# An antibody Fv against a Sphingomonas AlpA family protein

This site mixes charged and nonpolar side chains across helix, loop and strand. Covering nonpolar surface is generally favorable, but stripping water from a charged group costs energy unless a polar partner replaces it. A binder has to balance the two.

The target is an AlpA family phage regulatory protein from Sphingomonas, possibly one domain of it: MSAANRIEGRAGGDAFEPISVRIPTAVAMTGFSRSRIYELIATGEIEIAKDRRSTLILVSSLREAVRRRIVARDLPIG

The starting Fv: VH: DVQLKQSGSSLVQPSQSLSVTCTVSGFSLTSVSVHWVRQSPGKGLEWLGVIWRGGSTLYNAAFISRLSITKDNSKSQVFFKMNSLQARDTAIYYCARQDVRYGHPIAMDYWGQGTSVTVSS VL: DIQVTQTPSSLSASLGGKVTITCKTSQDINNLLAWYQHKPGKGPRLLIHYTSRLQPGIPSRFSGSGSGRDYSFSISNLEPEDIATYYCLQMILEWTFGGGTKLEIK

Predicted structure:
């Protein structure tokens, strides 16, 4: 099976994105500092799940946090 | 203007459940997080958990097996349930608001009046 | 599982004096620390958030400082209304209160 056959079957993307990531990966993916990630967790803007003692960050919330900083000042959050 | 009103005090039998409703006004539950905190006699304040504005929760690990926080945004209500109460769970239970609208972590700024819970022997 | 050690557990001080309360954490908490005042029969009152930022309406005689794992809270020009128990709160992941400091004024 070739890579070309897999590419034709996808809409809107070239690769699978993870559903969740650990904090170091969130830092690498976004460019936010580790401190900033913890701040955004503490406001609930970045959503987490716990797997035993591991903290997993929902990638969709991470993408939205980045989008909010690119687009506009003074946007209502709620 | 901003208020959190809690349902009334409870006398609870050992091993039974506690339910507290926190009804909010002056803000929307879609723009804040709501935390639960208790004060035990002879002990200090103890953080129990939070429901974030989006509806996800985080619990203190010591309570996770018997604690549930849910909400109904349209009714402006947050629901706290704790199962299997024992004498050590006698405390005043508070709901508290965290304003998250401005993207930096202010702590809990407005508090409910407290719900006194006594677990009888 | 961030441990919070608040010292001292109790204090006695004179009117007009100054007191300092310390919170140490087992890990760096990146300035995500608040200070609360708690009086009997009332709900807790937020004084300071993000280590050093005063809440609106809180007098400037309350102050906070620190970084990393070491945080301090001070009250200067002590007044009778300052009789209370004071708590720090760390806000990394699961939140944790310190053990509290009971302030008495003699």
């Amino acid at each position: 099976m070739s890579a070309a056959n897999r590419i034709e079957g996808r809409a809107g993307g070239d690769a699978f994105e993870p559903i969740s990531v650990r904090i170091p990966t969130a830092v690498a993916m976004t460019g936010f500092s580790r401190s900033r990630i913890y701040e955004l967790i503490a406001t609930g803007e970045i959503e987490i799940a716990k797997d035993r003692r591991s903290t997993l960050i929902l990638v969709s919330s991470l993408r939205e946090a980045v989008r909010r900083r690119i687009v506009a000042r003074d946007l209502p959050i709620g | 203007d901003v208020q959190l009103k809690q349902s009334g005090s409870s006398l609870v039998q050992p091993s039974q459940s506690l339910s507290v409703t926190c009804t909010v006004s002056g803000f929307s539950l879609t723009s804040v997080s709501v935390h639960w905190v208790r004060q035990s006699p002879g002990k200090g304040l103890e953080w129990l958990g939070v429901i974030w504005r989006g509806g996800s929760t985080l619990y203190n690990a010591a309570f996770i097996s018997r604690l549930s926080i849910t909400k109904d945004n349209s009714k402006s209500q947050v629901f706290f349930k704790m199962n299997s109460l024992q004498a050590r769970d006698t405390a005043i239970y508070y709901c508290a608001r965290q304003d998250v609208r401005y993207g930096h972590p202010i702590a809990m700024d407005y508090w409910g009046q407290g719900t006194s819970v006594t677990v009888s022997s | 599982d961030i441990q919070v050690t608040q010292t001292p557990s109790s204090l006695s001080a004179s009117l007009g004096g100054k007191v300092t309360i310390t919170c140490k954490t087992s890990q760096d908490i990146n300035n995500l620390l608040a200070w609360y005042q708690h009086k009997p029969g009332k709900g807790p009152r937020l004084l300071i958030h993000y280590t050093s930022r005063l809440q609106p309406g809180i007098p400037s005689r309350f102050s906070g400082s620190g970084s990393g794992r070491d945080y301090s809270f001070s009250i200067s020009n002590l007044e009778p209304e300052d009789i209370a128990t004071y708590y720090c709160l760390q806000m990394i992941l699961e939140w944790t209160f310190g053990g509290g400091t009971k302030l008495e004024i003699k």

All structures and binding outcomes here are computer predictions, not measurements. Numbering is sequential along each chain, not by an antibody scheme. Each mutant is built on and compared with the parent, the best design so far.

At the start, the light chain meets target S35, Y38, E39 and I41. Heavy-chain W52 lies against target A42, T43 and G44, and heavy-chain L58 against target I48 and K50.

## CDR-L1

Light-chain L to Y at position 32 is predicted to reduce affinity sharply. The leucine rests on target Y38 and E39, whereas the mutant yields no reliable pose. The larger, polar-tipped ring may not fit against this helix, but there are no contacts to confirm that. The starting design remains the parent.

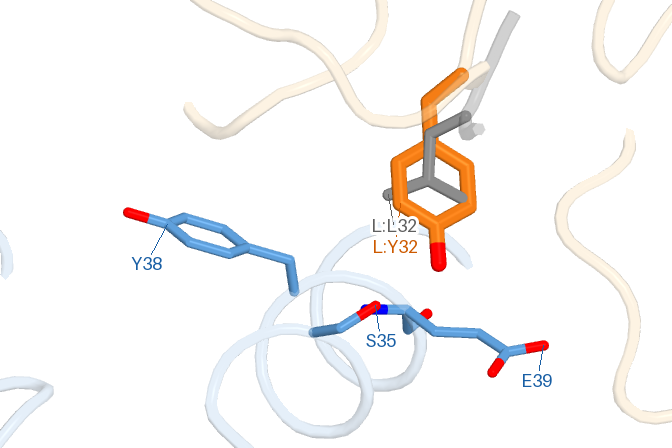
Light-chain L to Y at position 32 near target S35, Y38 and E39, with the old side chain gray, the new one orange and target residues blue. The close-ups each come from a single predicted structure, whose polar contacts are dashed; the text follows the consensus of the predictions, so the two can differ.

## CDR-H2 and CDR-H3

Heavy-chain G to L at position 54 performs better than the parent in the prediction. The glycine has no consistent target contact. The leucine lies against target E47, L58 and S61, and its backbone hydrogen-bonds to E47. The pose shifts: heavy-chain R53 also bonds to E47 through its backbone, and W52 reaches target I48, packing against it and bonding to its backbone. Heavy-chain V100 leaves target T43, and light-chain L93 leaves target I41. A nonpolar anchor seems to seat CDR-H2 along the target strand. This mutant becomes the parent.

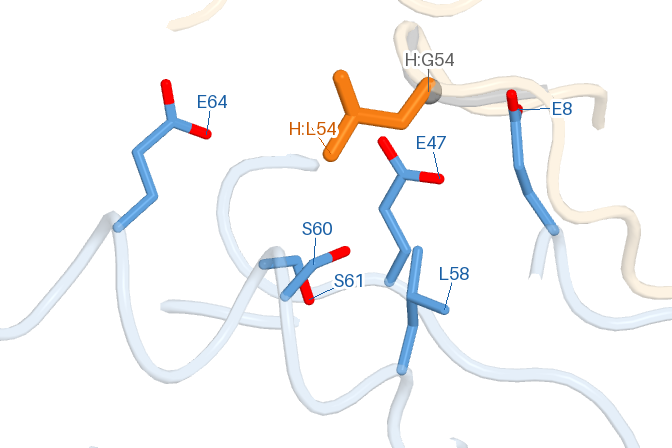
Heavy-chain G to L at position 54 near target E47, L58 and S61, with the old binder laid onto the new pose.

With heavy-chain S to T at position 56 and Y to I at position 102, predicted binding improves. Threonine keeps a side-chain hydrogen bond to target E47, loses serine's backbone bond, and adds packing against E47, I48 and A49, plausibly through its extra methyl. At 102, the tyrosine's contacts with target E45, R68 and R69, including a hydrogen bond to R68, dwindle to a graze of the arginines. Neither substitution can be credited alone, and both are carried forward.

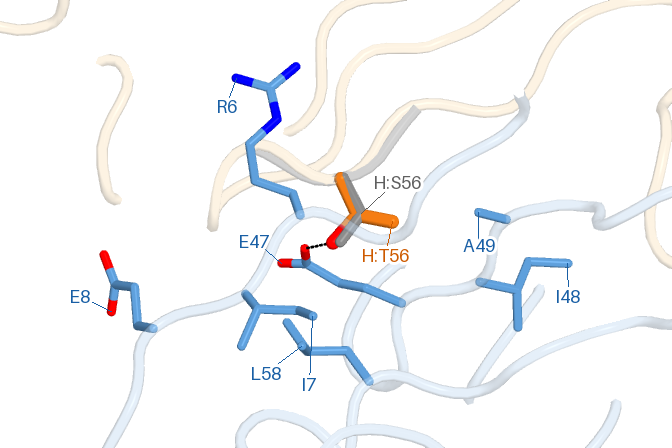
Heavy-chain S to T at position 56 near target E47, I48 and A49.

Heavy-chain T to N at position 57 is strongly affinity-reducing in the model. Threonine only brushes target I48 and A49, and asparagine only I48. Elsewhere, heavy-chain Q98 loses its bond to the target T43 backbone, while P105 gains contact with target A42. These small changes hardly explain so large a loss. T57 stays.

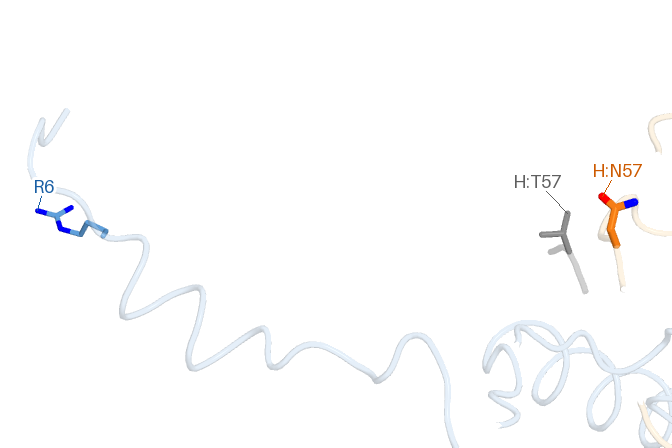
Heavy-chain T to N at position 57 near target R6.

## CDR-L2

Light-chain Y to F at position 50 is predicted to perform on par with the parent. Removing the hydroxyl removes a hydrogen bond to target E39, but the ring still lies against that residue. The bond apparently adds little, perhaps because water serves the carboxylate equally well. The parent keeps Y50.

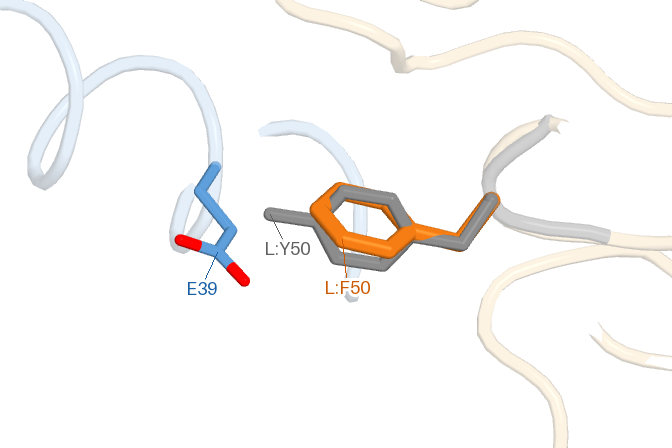
Light-chain Y to F at position 50 beside target E39.

## CDR-H2 with CDR-L1 and CDR-H3

With heavy-chain T to I at position 56 and light-chain L to F at position 32, modelled binding is badly impaired. I56 touches target E47, I48 and L58 but has no hydroxyl to offer the E47 carboxylate. F32 keeps the leucine's neighbors, target Y38, E39 and A42, yet light-chain Y50 and M91 and heavy-chain Q98 all lose packing on that helix. The lost bond, a crowding ring, or both could be responsible. Neither substitution is kept.

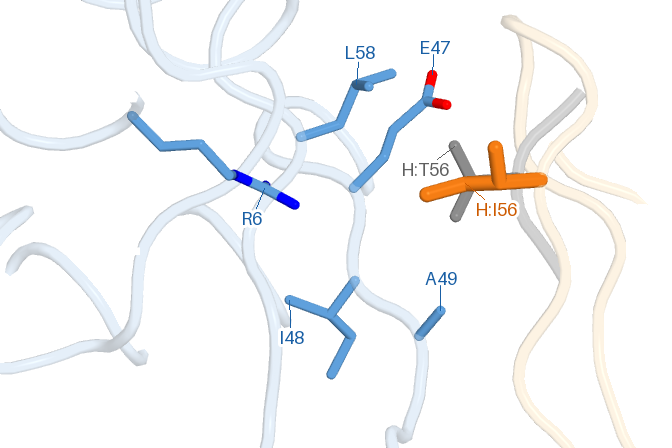
Heavy-chain T to I at position 56 near target E47, I48, A49 and L58.

Heavy-chain I to P at position 51 is computed to lower affinity. Neither residue holds a contact with the target, but neighboring W52 and T56 lose their hold on target I48, even as the backbones of heavy-chain G55 and T56 gain bonds to target E47. Proline restricts the backbone and probably reshapes the loop. I51 stays.

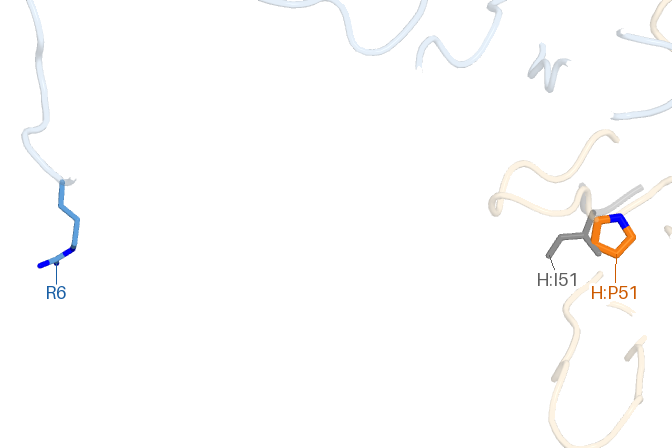
Heavy-chain I to P at position 51 near target R6.

Heavy-chain G to I at position 55 with Q to H at position 98 performs far worse than the parent in the prediction. Position 55 only grazes target E47 either way, though a branched residue may strain a turn that suits glycine. Glutamine bonds to the backbones of target A42 and T43, while histidine keeps only the A42 bond, and light-chain M91 loses contact with A42. The two effects cannot be separated, and the pair is dropped.

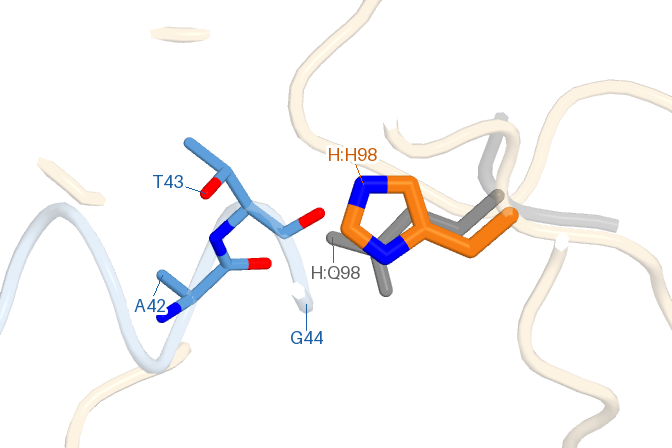
Heavy-chain Q to H at position 98 near target A42, T43 and G44.

## The CDR-H2 tip and its base

With heavy-chain L to I at position 54 and T to S at position 56, predicted binding falls steeply. I54 touches target E47 but loses the backbone bond and no longer reaches target L58 or S61. S56 hardly meets E47. The pose shifts, with heavy-chain W52 leaving target E47 and I48 for A42 and T43, much as at the start. Since serine at 56 earlier coexisted with the strand-bound pose, isoleucine's branching near the backbone is the likelier cause of that shift. The parent stands.

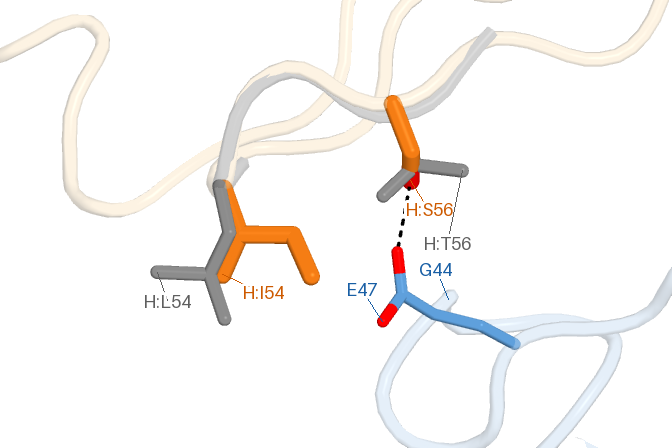
Heavy-chain L to I at position 54 and T to S at position 56 near target G44 and E47, with the old binder laid onto the new pose.

Heavy-chain L to Y at position 54, again with T to S at position 56, greatly reduces computed affinity. The tyrosine abandons target E47, L58 and S61 to lie against R68 and hydrogen-bond to it. S56 bonds to E47 but lacks threonine's packing, and heavy-chain W52 again retreats to target A42 and T43. The new polar contact does not appear to make up for leaving the strand, and neither substitution is kept.

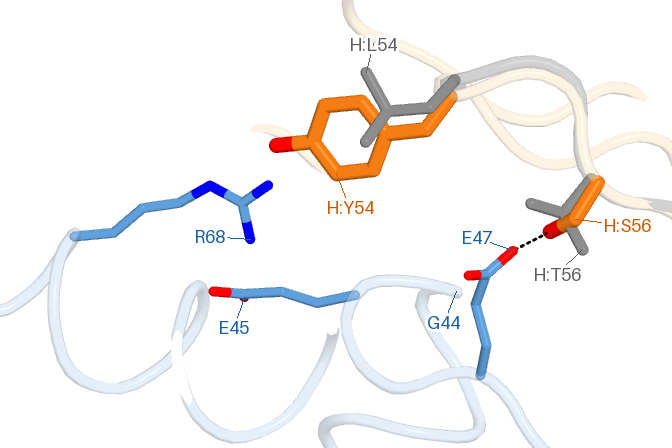
Heavy-chain L to Y at position 54 and T to S at position 56 near target E47 and R68, with the old binder laid onto the new pose.

Heavy-chain I to G at position 51 is modelled as roughly equal to the parent. Neither residue engages the target consistently. The side chain seems dispensable for predicted binding, which fits proline's cost arising from its backbone constraint. The parent retains isoleucine.

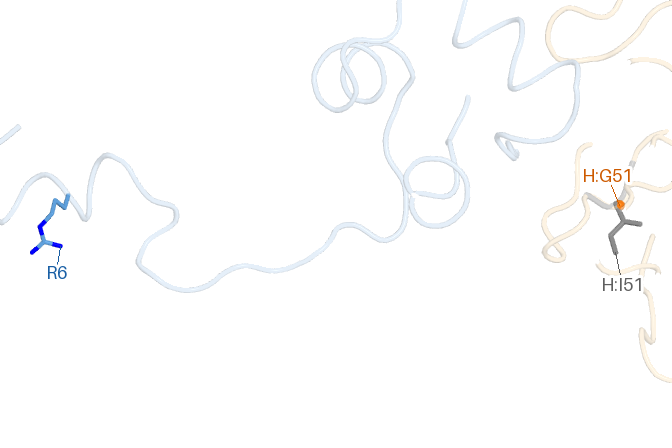
Heavy-chain I to G at position 51 near target R6.

## CDR-H2 and the light-chain loops

With heavy-chain L to A at position 54 and light-chain L to A at position 93, predicted binding is severely impaired. A54 barely reaches target E47. L93 packs against target Y38, I41 and I48, whereas A93 only skims I41, I48 and T55. The pose shifts and heavy-chain W52 leaves the strand. Both truncations remove nonpolar contact, so either could contribute. The leucines stay.

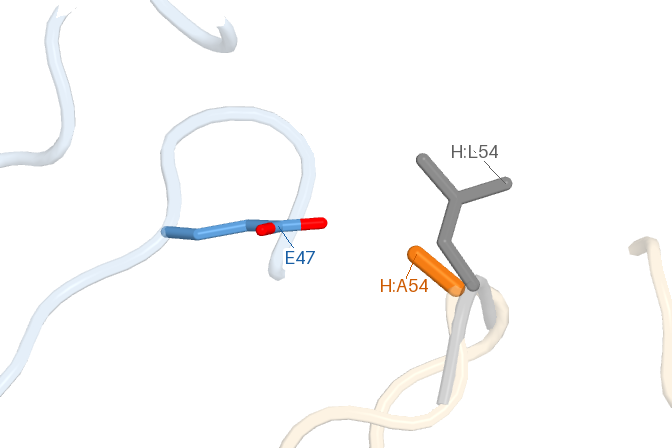
Heavy-chain L to A at position 54 near target E47, with the old binder laid onto the new pose.

Heavy-chain G to P at position 55 is predicted to be strongly affinity-reducing. Both residues merely brush target E47, but the neighbors rearrange. Heavy-chain R53 trades its salt bridge with target E64 for bonds to the G44 and E45 backbones. Heavy-chain W52 loses target G44 and its bond to I48, although T56 gains a backbone bond to target E47. As with isoleucine here, the turn may need glycine's conformational freedom. G55 stays.

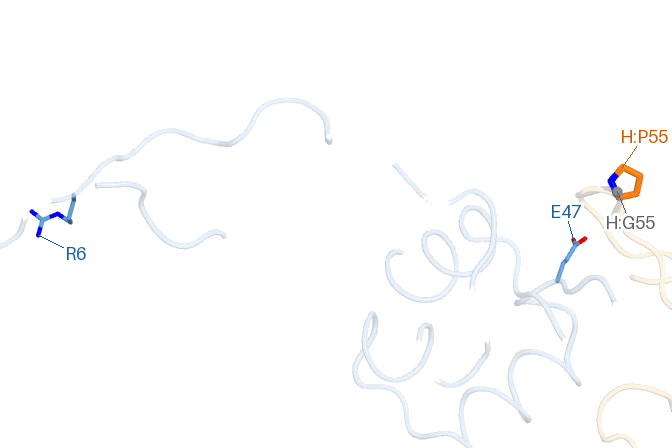
Heavy-chain G to P at position 55 near target R6 and E47.

Heavy-chain L to R at position 58 with light-chain L to I at position 32 fares far worse than the parent in the model. The heavy-chain leucine covers target I48, A49 and K50, while arginine keeps only I48, perhaps disfavored by the like charge of K50. Light-chain I32 holds target Y38 and E39 but loses A42. The pose shifts, and heavy-chain W52 again leaves the strand. Neither substitution is isolated, and both are dropped.

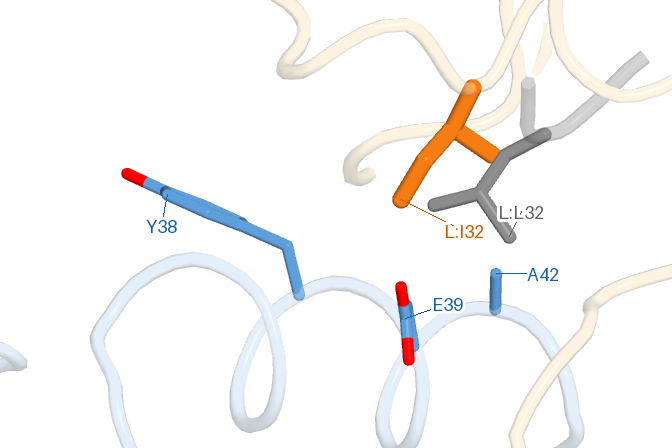
Light-chain L to I at position 32 near target Y38, E39 and A42.

## CDR-H2 and the target strand

With heavy-chain I to Y at position 51, modelled binding is much weaker. This position still makes no lasting target contact, yet the pose shifts and heavy-chain W52 moves from target E47 and I48 to A42 and T43. Since glycine is tolerated, the bulky ring probably disturbs the loop from within the Fv. The parent is unchanged.

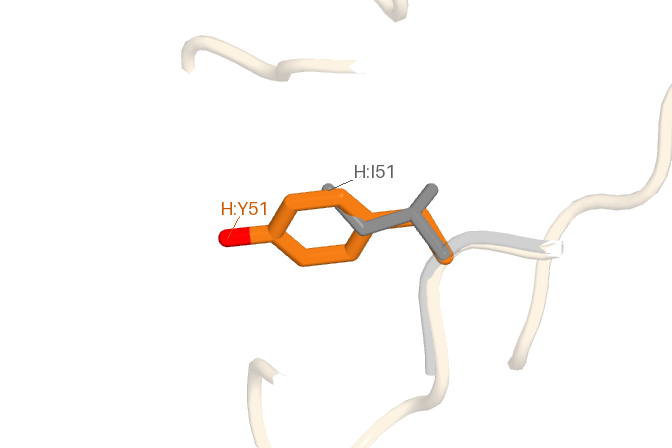
Heavy-chain I to Y at position 51, with the old binder laid onto the new pose and no target residue close enough to draw.

Heavy-chain L to R at position 54 with T to S at position 56 lowers predicted affinity. Arginine forms a salt bridge with target E47 but loses the backbone bond and the contacts with target L58 and S61. S56 keeps only a hydrogen bond to E47, and heavy-chain W52 leaves the strand as the pose shifts. The loss is milder than with isoleucine or tyrosine beside the same serine, so charge pairing may compensate in part. The pair is not kept.

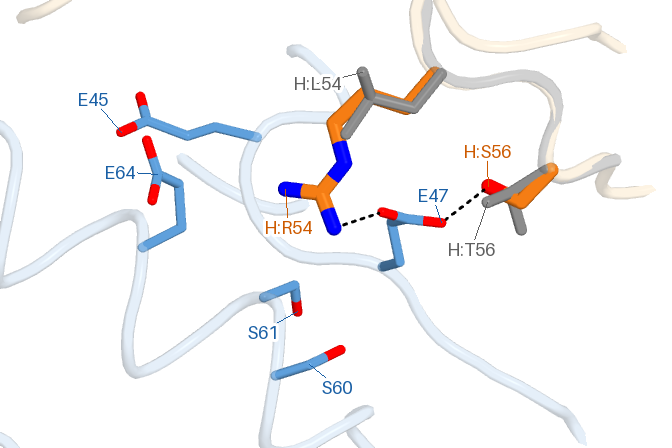
Heavy-chain L to R at position 54 and T to S at position 56 near target E47 and S61, with the old binder laid onto the new pose.

Heavy-chain W to Y at position 52 is predicted to outperform the parent. Tyrosine keeps the packing against target G44, E47 and I48 but lacks tryptophan's bond to the I48 backbone, so that bond appears dispensable. Heavy-chain T56 gains a backbone bond to target E47, suggesting that the smaller ring lets the loop settle more snugly. This mutant becomes the parent.

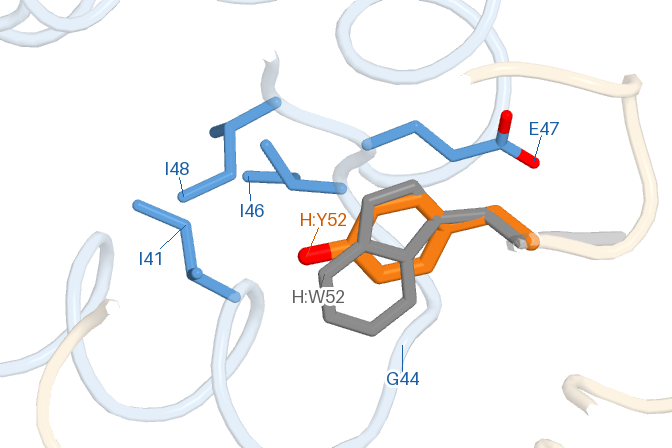
Heavy-chain W to Y at position 52 near target G44, E47 and I48.

With heavy-chain L to D at position 54, predicted binding is heavily impaired. Leucine's contacts with target E47, L58 and S61 give way to a complex with no trustworthy pose. Aspartate removes nonpolar surface and would bring negative charge near target E47 and E64, a plausible but unconfirmed cause. L54 stays.

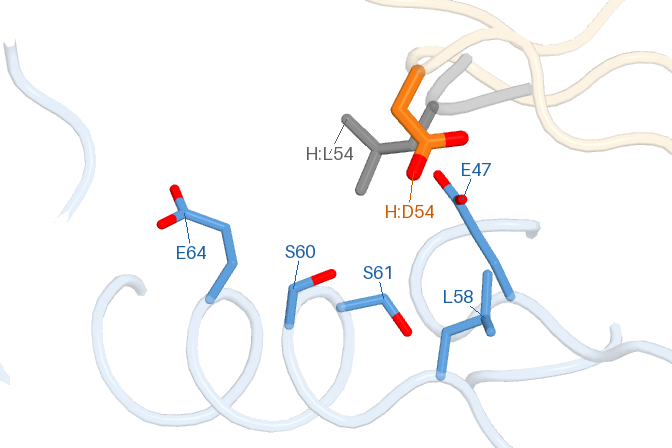
Heavy-chain L to D at position 54 near target E47, L58, S61 and E64.

## The whole interface

The best design carries heavy-chain W to Y at 52, G to L at 54, S to T at 56 and Y to I at 102, with the light chain unchanged. It is predicted to bind far better than the start, with a confidently modelled interface.

Its sequence: VH: DVQLKQSGSSLVQPSQSLSVTCTVSGFSLTSVSVHWVRQSPGKGLEWLGVIYRLGTTLYNAAFISRLSITKDNSKSQVFFKMNSLQARDTAIYYCARQDVRIGHPIAMDYWGQGTSVTVSS VL: DIQVTQTPSSLSASLGGKVTITCKTSQDINNLLAWYQHKPGKGPRLLIHYTSRLQPGIPSRFSGSGSGRDYSFSISNLEPEDIATYYCLQMILEWTFGGGTKLEIK

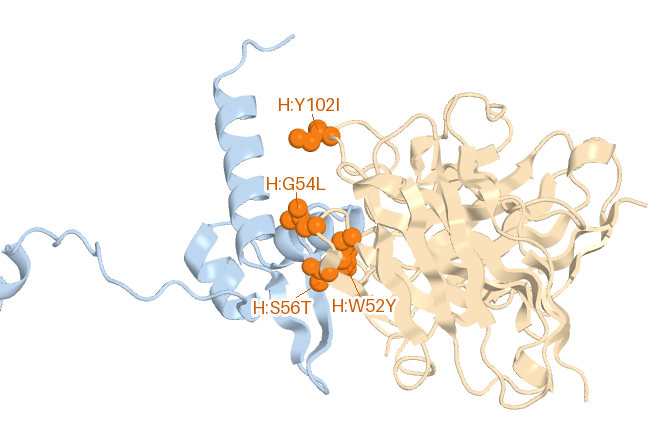
The final complex, with the target pale blue, the binder pale orange and side chains that differ from the start as orange spheres.

The predictions favor CDR-H2 lying along the target strand from E47 to K50, with backbone hydrogen bonds to E47. On the heavy chain, that means leucine at 54 reaching target L58 and S61, tyrosine over tryptophan at 52, and glycine at 55. Threonine at 56 supplies both a hydroxyl for target E47 and nonpolar packing, though it is never tested alone. The same caveat applies to heavy-chain L58 over target I48 to K50, and to heavy-chain Q98 at the target A42 and T43 backbones.

On the target helix from Y38 to A42, the favored design presents aliphatic side chains at light-chain 32, 92 and 93. Light-chain 50 accepts an aromatic ring with or without a hydroxyl.

The predictions disfavor aspartate at heavy-chain 54, proline at 51 or 55, tyrosine at 51, asparagine at 57, and tyrosine at light-chain 32. Above all, they disfavor changes that pull CDR-H2 off the strand, even when a new hydrogen bond or salt bridge comes in exchange.